The target was a PH domain-containing protein from Micromonospora.

Target sequence, possibly one domain of the protein: MRATNPTTRNRWLASLSVAAATVAGLAVPQQAQAAAGDVSYVLNHTNVRVCGSVRQIQCPDGLGANGVKGSVVGDQWDRTWCWRDGEWAGEPSTNRWFKITANTTAGWKTGWVSAAQVPIQAFVPWCSSWN

Starting antibody Fv, with heavy and light chains each numbered sequentially: VH: QVQLQQSGPGLVKPSGTLSLTCAVSGASVSSPALYSWVRQSPGRGLEWIGGIRNGEPPKYSPSLKSRVTMSVDQPKNQFSLHLTSVTAADTAVYYCARKVLLEEYWGQGTLVTVSS VL: DIQLTQSPSSLSVSVGDRVTITCRASQAIGYHLAWYQQKPGKAPKLLLYAAKILLSGVPSRFSGSGSGTDFTLTISSLQPEDFATYYCQHYFNLYFFGGGTKVEIK

A model of the two together, with the target as the first chain:
């Protein structure tokens, strides 16, 4: 809940320097790389959605239309989990979506936002599903 | 401290291939970032050539796409630019860059002259 | 392709002047715009990202505004170290630069 300077939050992603590979090569650089880019700048009024599709059939929880869980309150830096390409949406138009956790009009929600509403994007892994 | 060191020939003959390499120290090229090349003709503006974001296909400027290739060499911790069929119009200072969120690191620049 | 048009192409100004540089995109790019400063013989330096977010260490006399197609960089009171060439860059899908605005001493 602490308001942080954007540059301070970027440094907050300081990676754990654990080797990325096992015995001969350590895997830590891969984990550290993912951790270093896990907050994104998300615009006020951005809809946090159930999935990155506007079609009901593609959404995993069977909600009617691709529901809006809430709208982002004020521009904010939000924890970003992963990305997945889905429906084309937004202005400018894009098919890229980010799974984020954001402070919304309905409280803190985890859900999907169009990359069009994310002008500073974390470098995060690909999502294997909309869950 | 992340540093980018550029290398490659400063003189290239017309119709030849311009080849530049950017060595990264202080970070792994396998780490999530945008790796890009930008050029600037003498007395002119900046021109984006192309970029590679980890896990995605390279993107190239449409005006150069038919002649440009970028690649990453993970064992050597480098990324490279190749521009084929060069002419005098390709004479420029070439910069490599690495971007992570708001952190940007640039090479020193390499003047490449295309001349017989 | 999205073209960026900067204006003016050059300015002759004095220390203390308010400087305004505009950048117009040929298509809407939301807030996906950066501003760079470049001094002769040096690599470009990022000043602002997301049309309006100042990087740490950039003086508060710099500000950015706009969204969609029309963007503005403002220097509220020009200092001697601000004489440079300024570029806008969109970073939506591709990463094209504007033509630049050279800010020169009057």
């Amino acid at each position: 809940m602490r308001a942080t300077n954007p540059t301070t939050r970027n440094r907050w992603l300081a990676s754990l320097s654990v080797a990325a590979a096992t015995v001969a090569g350590l895997a830590v650089p891969q984990q550290a790389q993912a951790a270093a880019g896990d907050v994104s700048y998300v615009l006020n009024h951005t809809n946090v959605r159930v999935c990155g599709s506007v079609r009901q059939i593609q959404c995993p929880d069977g909600l009617g239309a691709n529901g809006v869980k809430g709208s982002v309150v004020g521009d904010q830096w939000d924890r970003t989990w992963c990305w997945r390409d889905g429906e084309w949406a937004g202005e400018p138009s894009t098919n890229r979506w980010f799974k984020i956790t954001a402070n919304t009009t309905a409280g803190w929600k985890t859900g999907w936002v169009s990359a069009a509403q994310v002008p500073i994007q974390a470098f995060v892994p690909w999502c294997s599903s909309w869950n | 401290q992340v540093q980018l060191q550029q290398s490659g020939p400063g003189l290239v003959k017309p119709s030849g291939t311009l080849s530049l390499t950017c060595a990264v120290s202080g970070a792994s090229v396998s780490s999530p970032a945008l790796y890009s090349w930008v050029r600037q003709s003498p007395g002119r503006g900046l021109e984006w050539i192309g970029g590679i974001r980890n896990g995605e296909p390279p993107k190239y400027s449409p005006s150069l796409k038919s002649r440009v290739t970028m690649s990453v060499d993970q064992p050597k911790n480098q990324f490279s630019l190749h521009l084929t069929s060069v002419t005098a119009a390709d004479t420029a200072v070439y910069y490599c860059a690495r971007k992570v969120l708001l952190e940007e690191y640039w090479g020193q620049g390499t003047l490449v002259t295309v001349s017989s | 392709d999205i073209q960026l048009t900067q204006s003016p192409s050059s300015l002759s100004v004095s220390v203390g002047d308010r400087v305004t540089i505009t950048c117009r995109a040929s298509q809407a790019i939301g807030y996906h715009l950066a501003w760079y400063q470049q001094k002769p013989g040096k690599a470009p330096k990022l000043l602002l990202y997301a049309a309006k977010i100042l990087l740490s260490g950039v003086p508060s006399r710099f500000s950015g505004s706009g969204s969609g197609t029309d963007f503005t960089l403002t220097i509220s009171s020009l200092q001697p170290e601000d004489f440079a060439t300024y570029y806008c860059q969109h970073y939506f899908n591709l990463y094209f630069f504007g033509g630049g605005t050279k800010v020169e001493i009057k």

None of these binders was made or assayed, and all structures and binding effects are predictions.

## Round 1

Heavy L101F, light A28Y and light F92R were applied to the starting design, the first parent. Heavy L101 (CDR-H3) had contacted target I120, light A28 (CDR-L1) target E91, and light F92 (CDR-L3) target P92, S93 and T94. The combination was computed to be strongly unfavorable and was dropped. No reliable binding mode emerged, and the added bulk and new charge could not be judged separately.

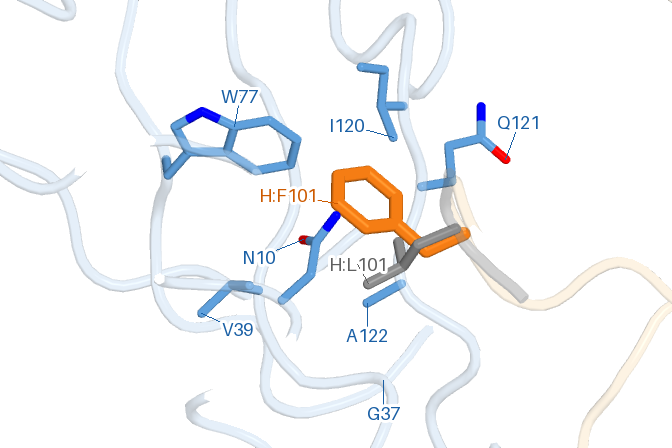
Heavy L101F laid onto the parent's pose near target W77 and I120, with the old side chain gray, the new one orange and target residues blue. These views use one predicted model apiece and draw its polar contacts as dashes; a bond that most other predictions lack is treated as absent in the text.

## Round 2

Heavy L102N replaced a CDR-H3 leucine that rested against target W77 and I120. It was computed to be highly unfavorable, so the parent stayed. The variant could not be placed with confidence. A polar amide probably made a poor partner for these two hydrophobic side chains.

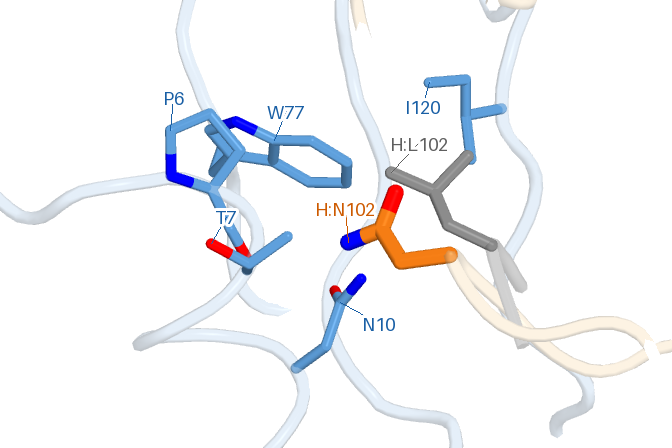
Heavy L102N superimposed on the parent's pose, with target W77 and I120.

## Round 3

Heavy L102E, at the same W77 and I120 contact on the target, came with heavy S28N and light A28V. Heavy S28 (CDR-H1) had no consistent partner, while light A28 met target E91. The set was rejected, having been computed to be very unfavorable. The binder shifted, light V28 still reached target E91, and neither heavy N28 nor heavy E102 held a contact. Losing the hydrophobic leucine was a plausible cause, as in round 2, though it was not isolated here.

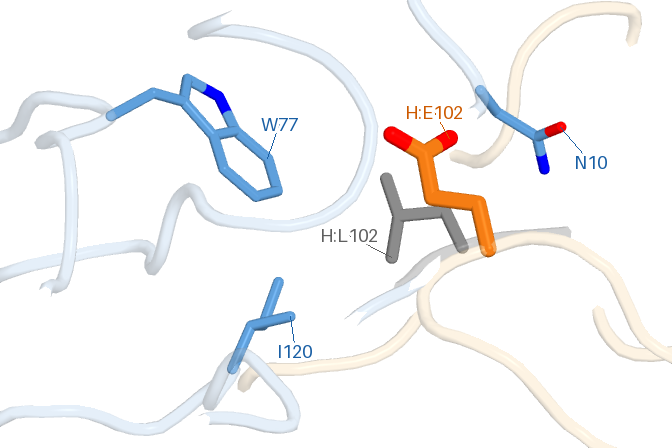
Heavy L102E with target N10, W77 and I120.

## Round 4

Heavy A33Y enlarged a CDR-H1 residue that only grazed target F123. The computed effect was strongly unfavorable, and the parent was kept. No dependable complex was predicted, perhaps because the site accommodated alanine more easily than a large ring.

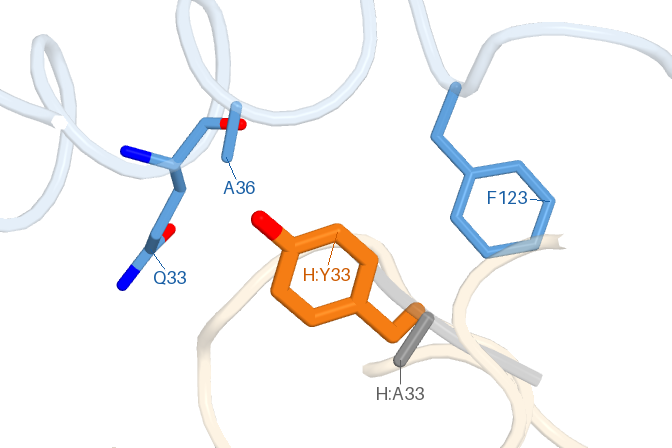
Heavy A33Y placed on the parent's pose near target Q33, A36 and F123.

## Round 5

Light I29F changed a CDR-L1 residue in marginal contact with target P92. This was computed to be unfavorable by a wide margin and was discarded. The binding mode became uncertain. This position often points inward and supports the loop, so phenylalanine may have distorted CDR-L1.

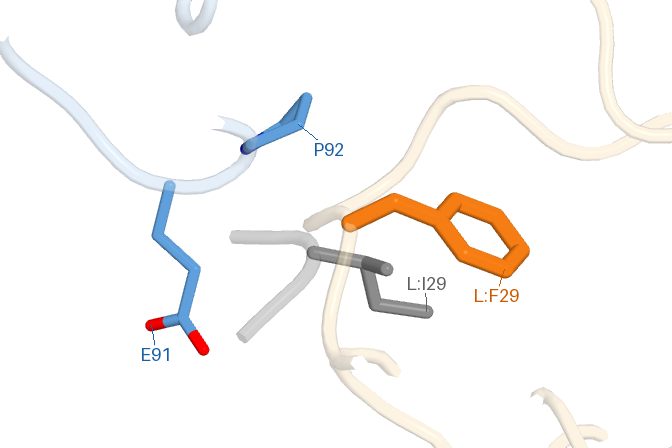
Light I29F with target E91 and P92.

## Round 6

Heavy R53L replaced the CDR-H2 arginine lying against target F123. The parent again stayed, as the mutation was computed to be highly unfavorable. The variant had no well-defined placement. Arginine can lay its long chain and flat, charged tip along an aromatic ring, which leucine may have been unable to imitate.

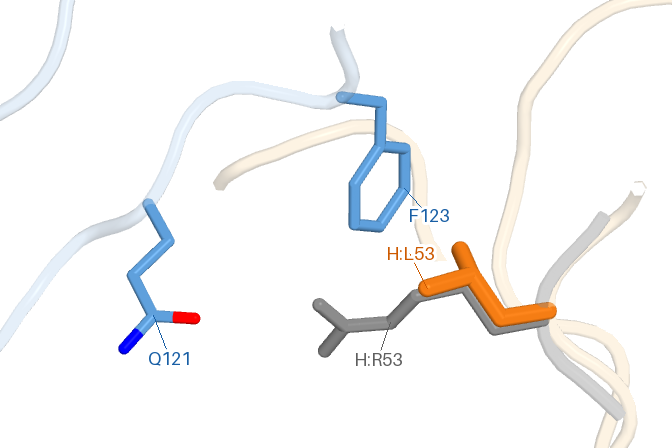
Heavy R53L overlaid on the parent's pose, with target Q121 and F123.

## Round 7

Light Y31L removed a CDR-L1 ring that contacted target L43 and P119. The change was computed to be roughly neutral and was not adopted. Leucine kept both partners, and in a shifted pose heavy L34 reached target F123 and light F92 reached target A116. An aliphatic side chain apparently served this nonpolar spot about as well as tyrosine.

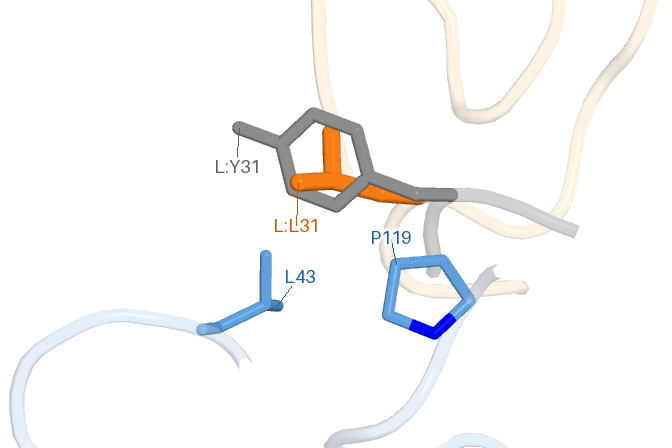
Light Y31L with target L43 and P119.

## Round 8

Light Y31V put a still smaller residue in place of the tyrosine facing target L43 and P119. It was computed to be favorable, and the variant became the parent. Valine retained both contacts. Light F92 gained target A115 and lost S93, while light A50 lost target I120. Since leucine had brought no gain, valine's compact, beta-branched shape may have mattered more than simply removing the ring.

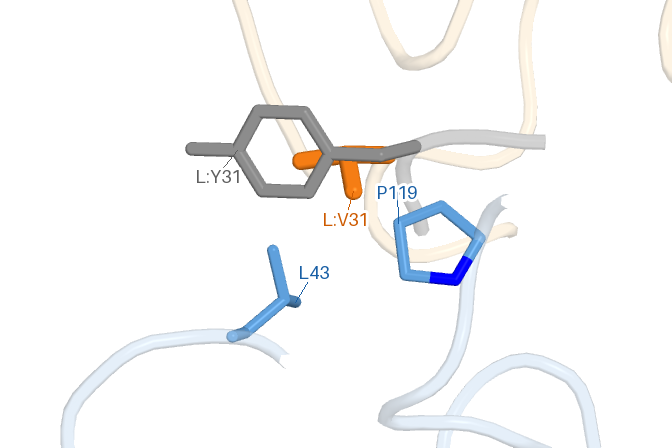
Light Y31V with target L43 and P119.

## Round 9

Heavy A33I, light A28L and light Y91N were combined. The two alanines had brushed target F123 and contacted target E91, respectively, while light Y91 (CDR-L3) lay against target P119 and hydrogen-bonded to its backbone. Together the mutations were computed to be unfavorable, and none was kept. The pose moved, and heavy I33 and light L28 preserved the old contacts, but light N91 had no lasting partner. Loss of the tyrosine's ring and hydrogen bond was the likeliest explanation, although it was never tested alone.

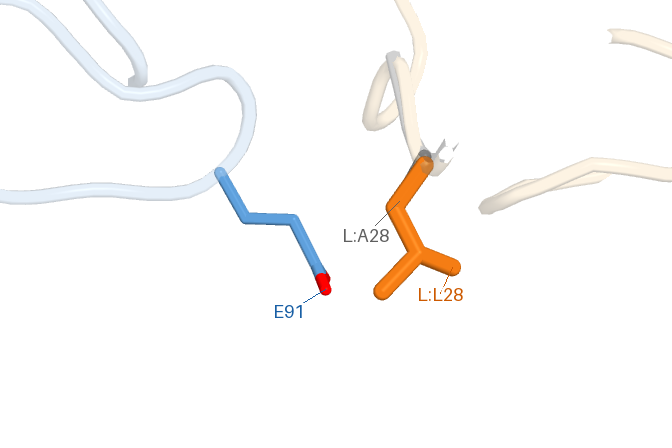
Light A28L beside target E91, with the old binder laid onto the new pose.

## Round 10

Heavy L101G removed the side chain that contacted target I120. The computed effect was essentially neutral, leaving the parent in place. Glycine made no stable contact, the binder shifted, and light H32 lost its packing against target A116. Heavy L101 thus seemed more dispensable than its neighbor, heavy L102.

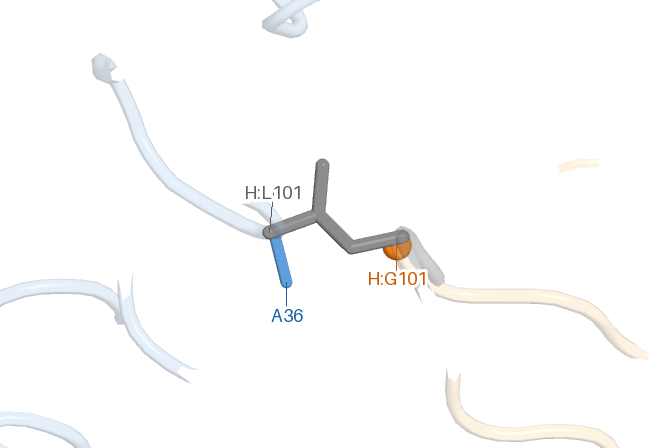
Heavy L101G and target A36, with the old binder superimposed on the new pose.

## Round 11

Light I53L altered the branching of a CDR-L2 residue touching target Y41. Computed to be favorable, it was carried into the parent. Leucine kept target Y41 and added M1 and A3, while light L54 formed a backbone hydrogen bond with target M1 and contacted R2. The new shape may have let the target's N-terminus settle along the loop, though chain ends are often mobile and such contacts deserve caution.

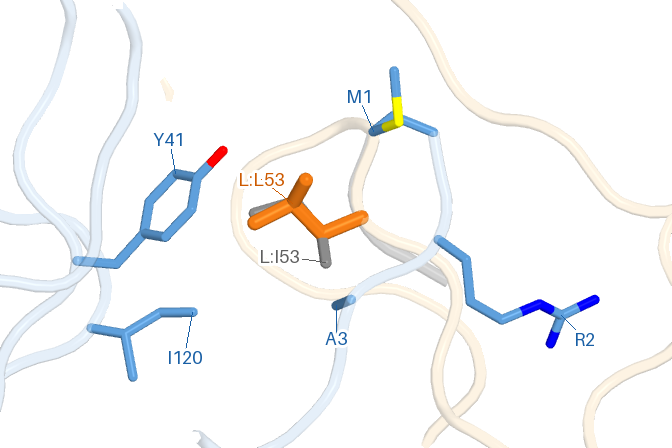
Light I53L with target M1, R2, A3 and Y41.

## Round 12

Light H32F replaced a CDR-L1 histidine that contacted target P92, A116 and P119 and hydrogen-bonded to the A116 backbone. On this parent it was computed to be strongly unfavorable and was set aside. The binder took a different pose, in which the phenylalanine had no regular partner. With these neighbors, the larger ring may not have fitted well enough to offset the lost hydrogen bond.

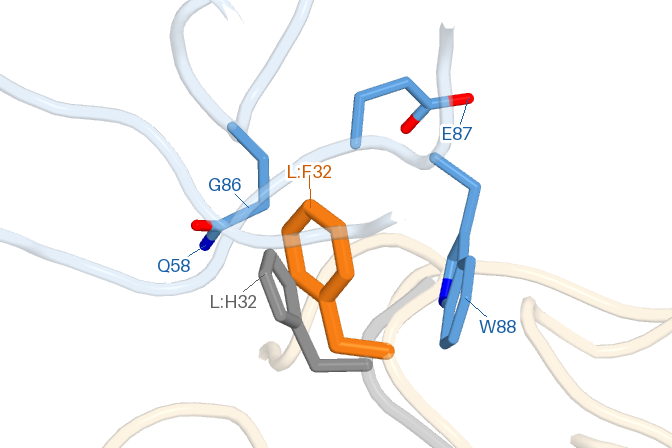
Light H32F with target Q58, G86, E87 and W88, the old binder overlaid on the new pose.

## Round 13

Heavy R53Q, heavy L102K and light F92I were made together. Heavy R53 had touched target F123, heavy L102 target A3, W77 and I120, and light F92 target P92, T94, A115 and A116. The trio was computed to be very unfavorable and went no further.

In the shifted pose, heavy Q53 kept target F123, heavy K102 only skimmed target W77, and light I92 retained just target P92. Heavy E56 gained target W83, but heavy L101 lost target P6, light V31 lost target L43, and the salt bridge from light K52 to target D75 broke. The penalty probably reflected this broad loss of contact and could not be assigned to one mutation.

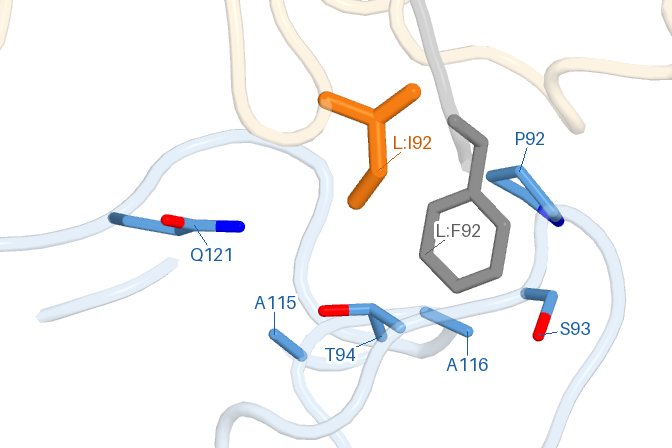
Light F92I with target P92, T94, A115 and A116.

## Round 14

Heavy A33Y was tried on the current parent, where the alanine still only grazed target F123. It was computed to be unfavorable, so alanine remained. This time tyrosine made full contact with target F123, but the binder moved. Making room for the ring may have cost more than the contact returned.

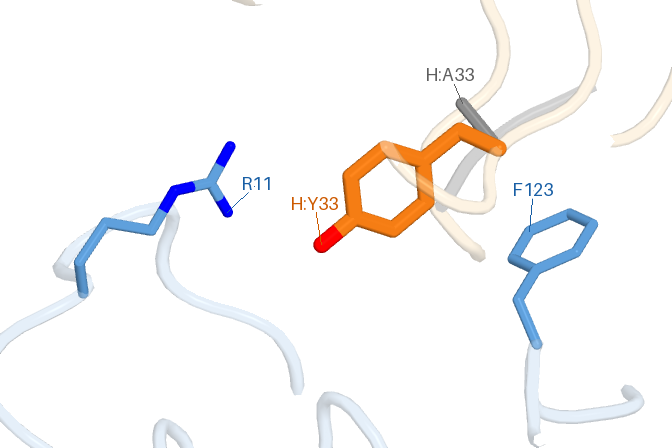
Heavy A33Y with target R11 and F123.

## Round 15

Heavy R53D reversed the charge beside target F123. The computed effect was unfavorable, and the parent was retained. Aspartate still touched target F123, so the contacts did not explain the decline. Arginine's reach and positive charge may have suited the ring better than any of the shorter replacements.

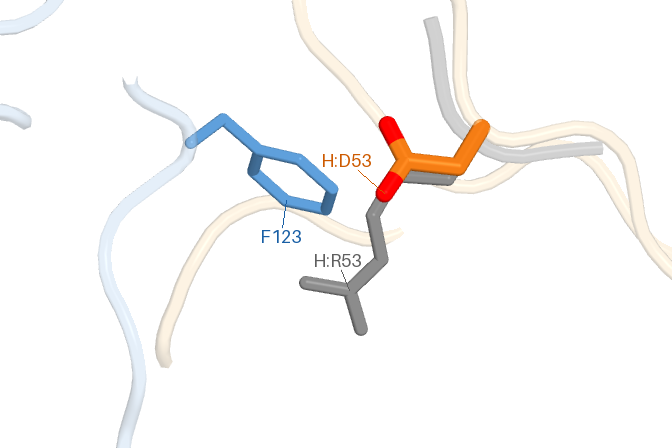
Heavy R53D and target F123, with the old binder placed on the new pose.

## Round 16

Light H32K, L54F and S56R came as a group. Light H32 had contacted target P92, A116 and P119 and bonded to the A116 backbone. In CDR-L2, light L54 had touched target R2 and formed backbone hydrogen bonds with M1 and A3, while light S56 brushed target R2 and A3. The group was computed to be highly unfavorable and was rejected. No trustworthy pose resulted. Lysine in a nonpolar site and arginine near target R2 were both possible causes.

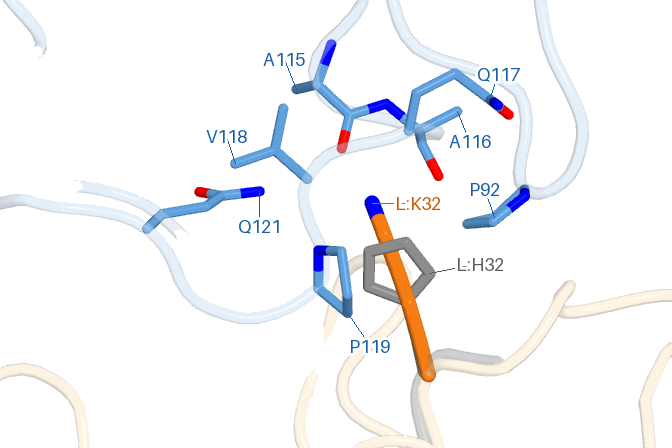
Light H32K laid onto the parent's pose near target P92, A116 and P119.

## Round 17

Heavy L101G and light H32F were joined by the framework mutation light Y49L. Heavy L101 had contacted target P6 and I120, and light Y49 also met target I120. Light H32 had held target P92, A116 and P119, with its hydrogen bond to A116. The combination was computed to be favorable and became the parent.

Light F32 lay against target P92, A116, V118 and P119. Light L49 kept target I120, which heavy G101 only brushed. Heavy L102 lost target I120, and light F92 lost target A115 and A116. Separately, light H32F had been strongly unfavorable and heavy L101G neutral on an earlier parent, while light Y49L was never tried alone. Trimming two side chains near target I120 may have let the phenylalanine settle, but the gain belonged to the set.

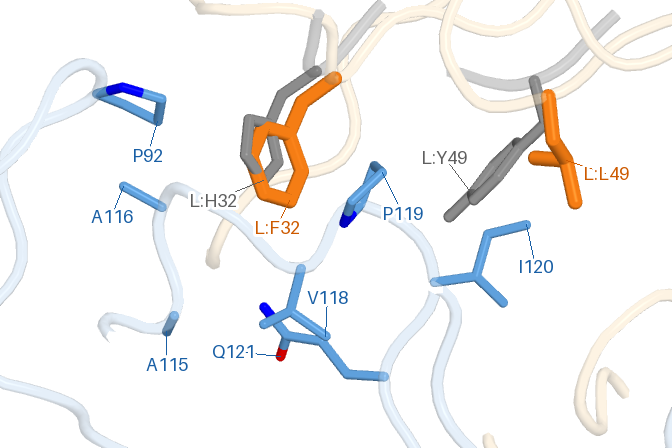
Light H32F and Y49L with target P92, A116, V118, P119 and I120.

## Final design and the target's preferences

The best design carried heavy L101G and light Y31V, H32F, Y49L and I53L. Relative to the start, it was computed to be strongly favorable, with a confidently predicted interface.

Final sequence: VH: QVQLQQSGPGLVKPSGTLSLTCAVSGASVSSPALYSWVRQSPGRGLEWIGGIRNGEPPKYSPSLKSRVTMSVDQPKNQFSLHLTSVTAADTAVYYCARKVGLEEYWGQGTLVTVSS VL: DIQLTQSPSSLSVSVGDRVTITCRASQAIGVFLAWYQQKPGKAPKLLLLAAKLLLSGVPSRFSGSGSGTDFTLTISSLQPEDFATYYCQHYFNLYFFGGGTKVEIK

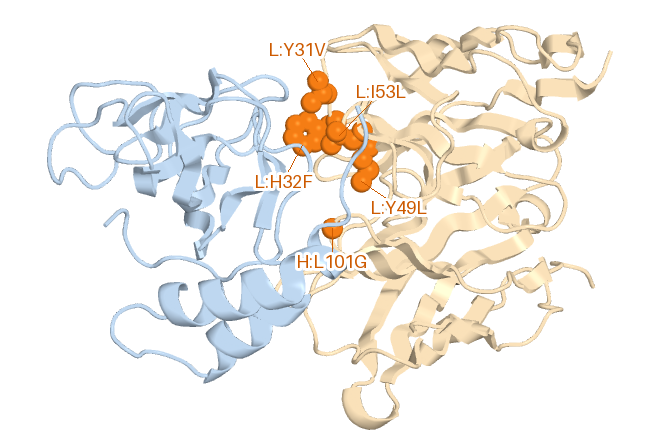
The whole final complex, with the target pale blue, the binder pale orange and side chains differing from the start as orange spheres.

The predictions favored closely fitted nonpolar side chains around the target's A116 to I120 loop. Compact light V31 met target L43 and P119, light A50 also touched P119, and light Y91 supplied a ring and a hydrogen bond to that proline's backbone. Light F32 covered target P92 and the loop, but was favored only alongside light L49 and heavy G101.

Around this center, the preferred design kept hydrophobic heavy L102 on target W77, light L53 on target Y41, light F92 on target P92 and T94, and heavy P32 and the long heavy R53 on target F123. Salt bridges joined heavy E56 to target R96 and light K52 to target D75, though neither binder residue was mutated.

The predictions argued against polar or charged residues at heavy 102, shorter replacements for heavy R53, and large rings at heavy 33 or light 29. They also cautioned against judging a mutation apart from its neighbors, since the same ring at light 32 was unfavorable alone and part of a favorable set.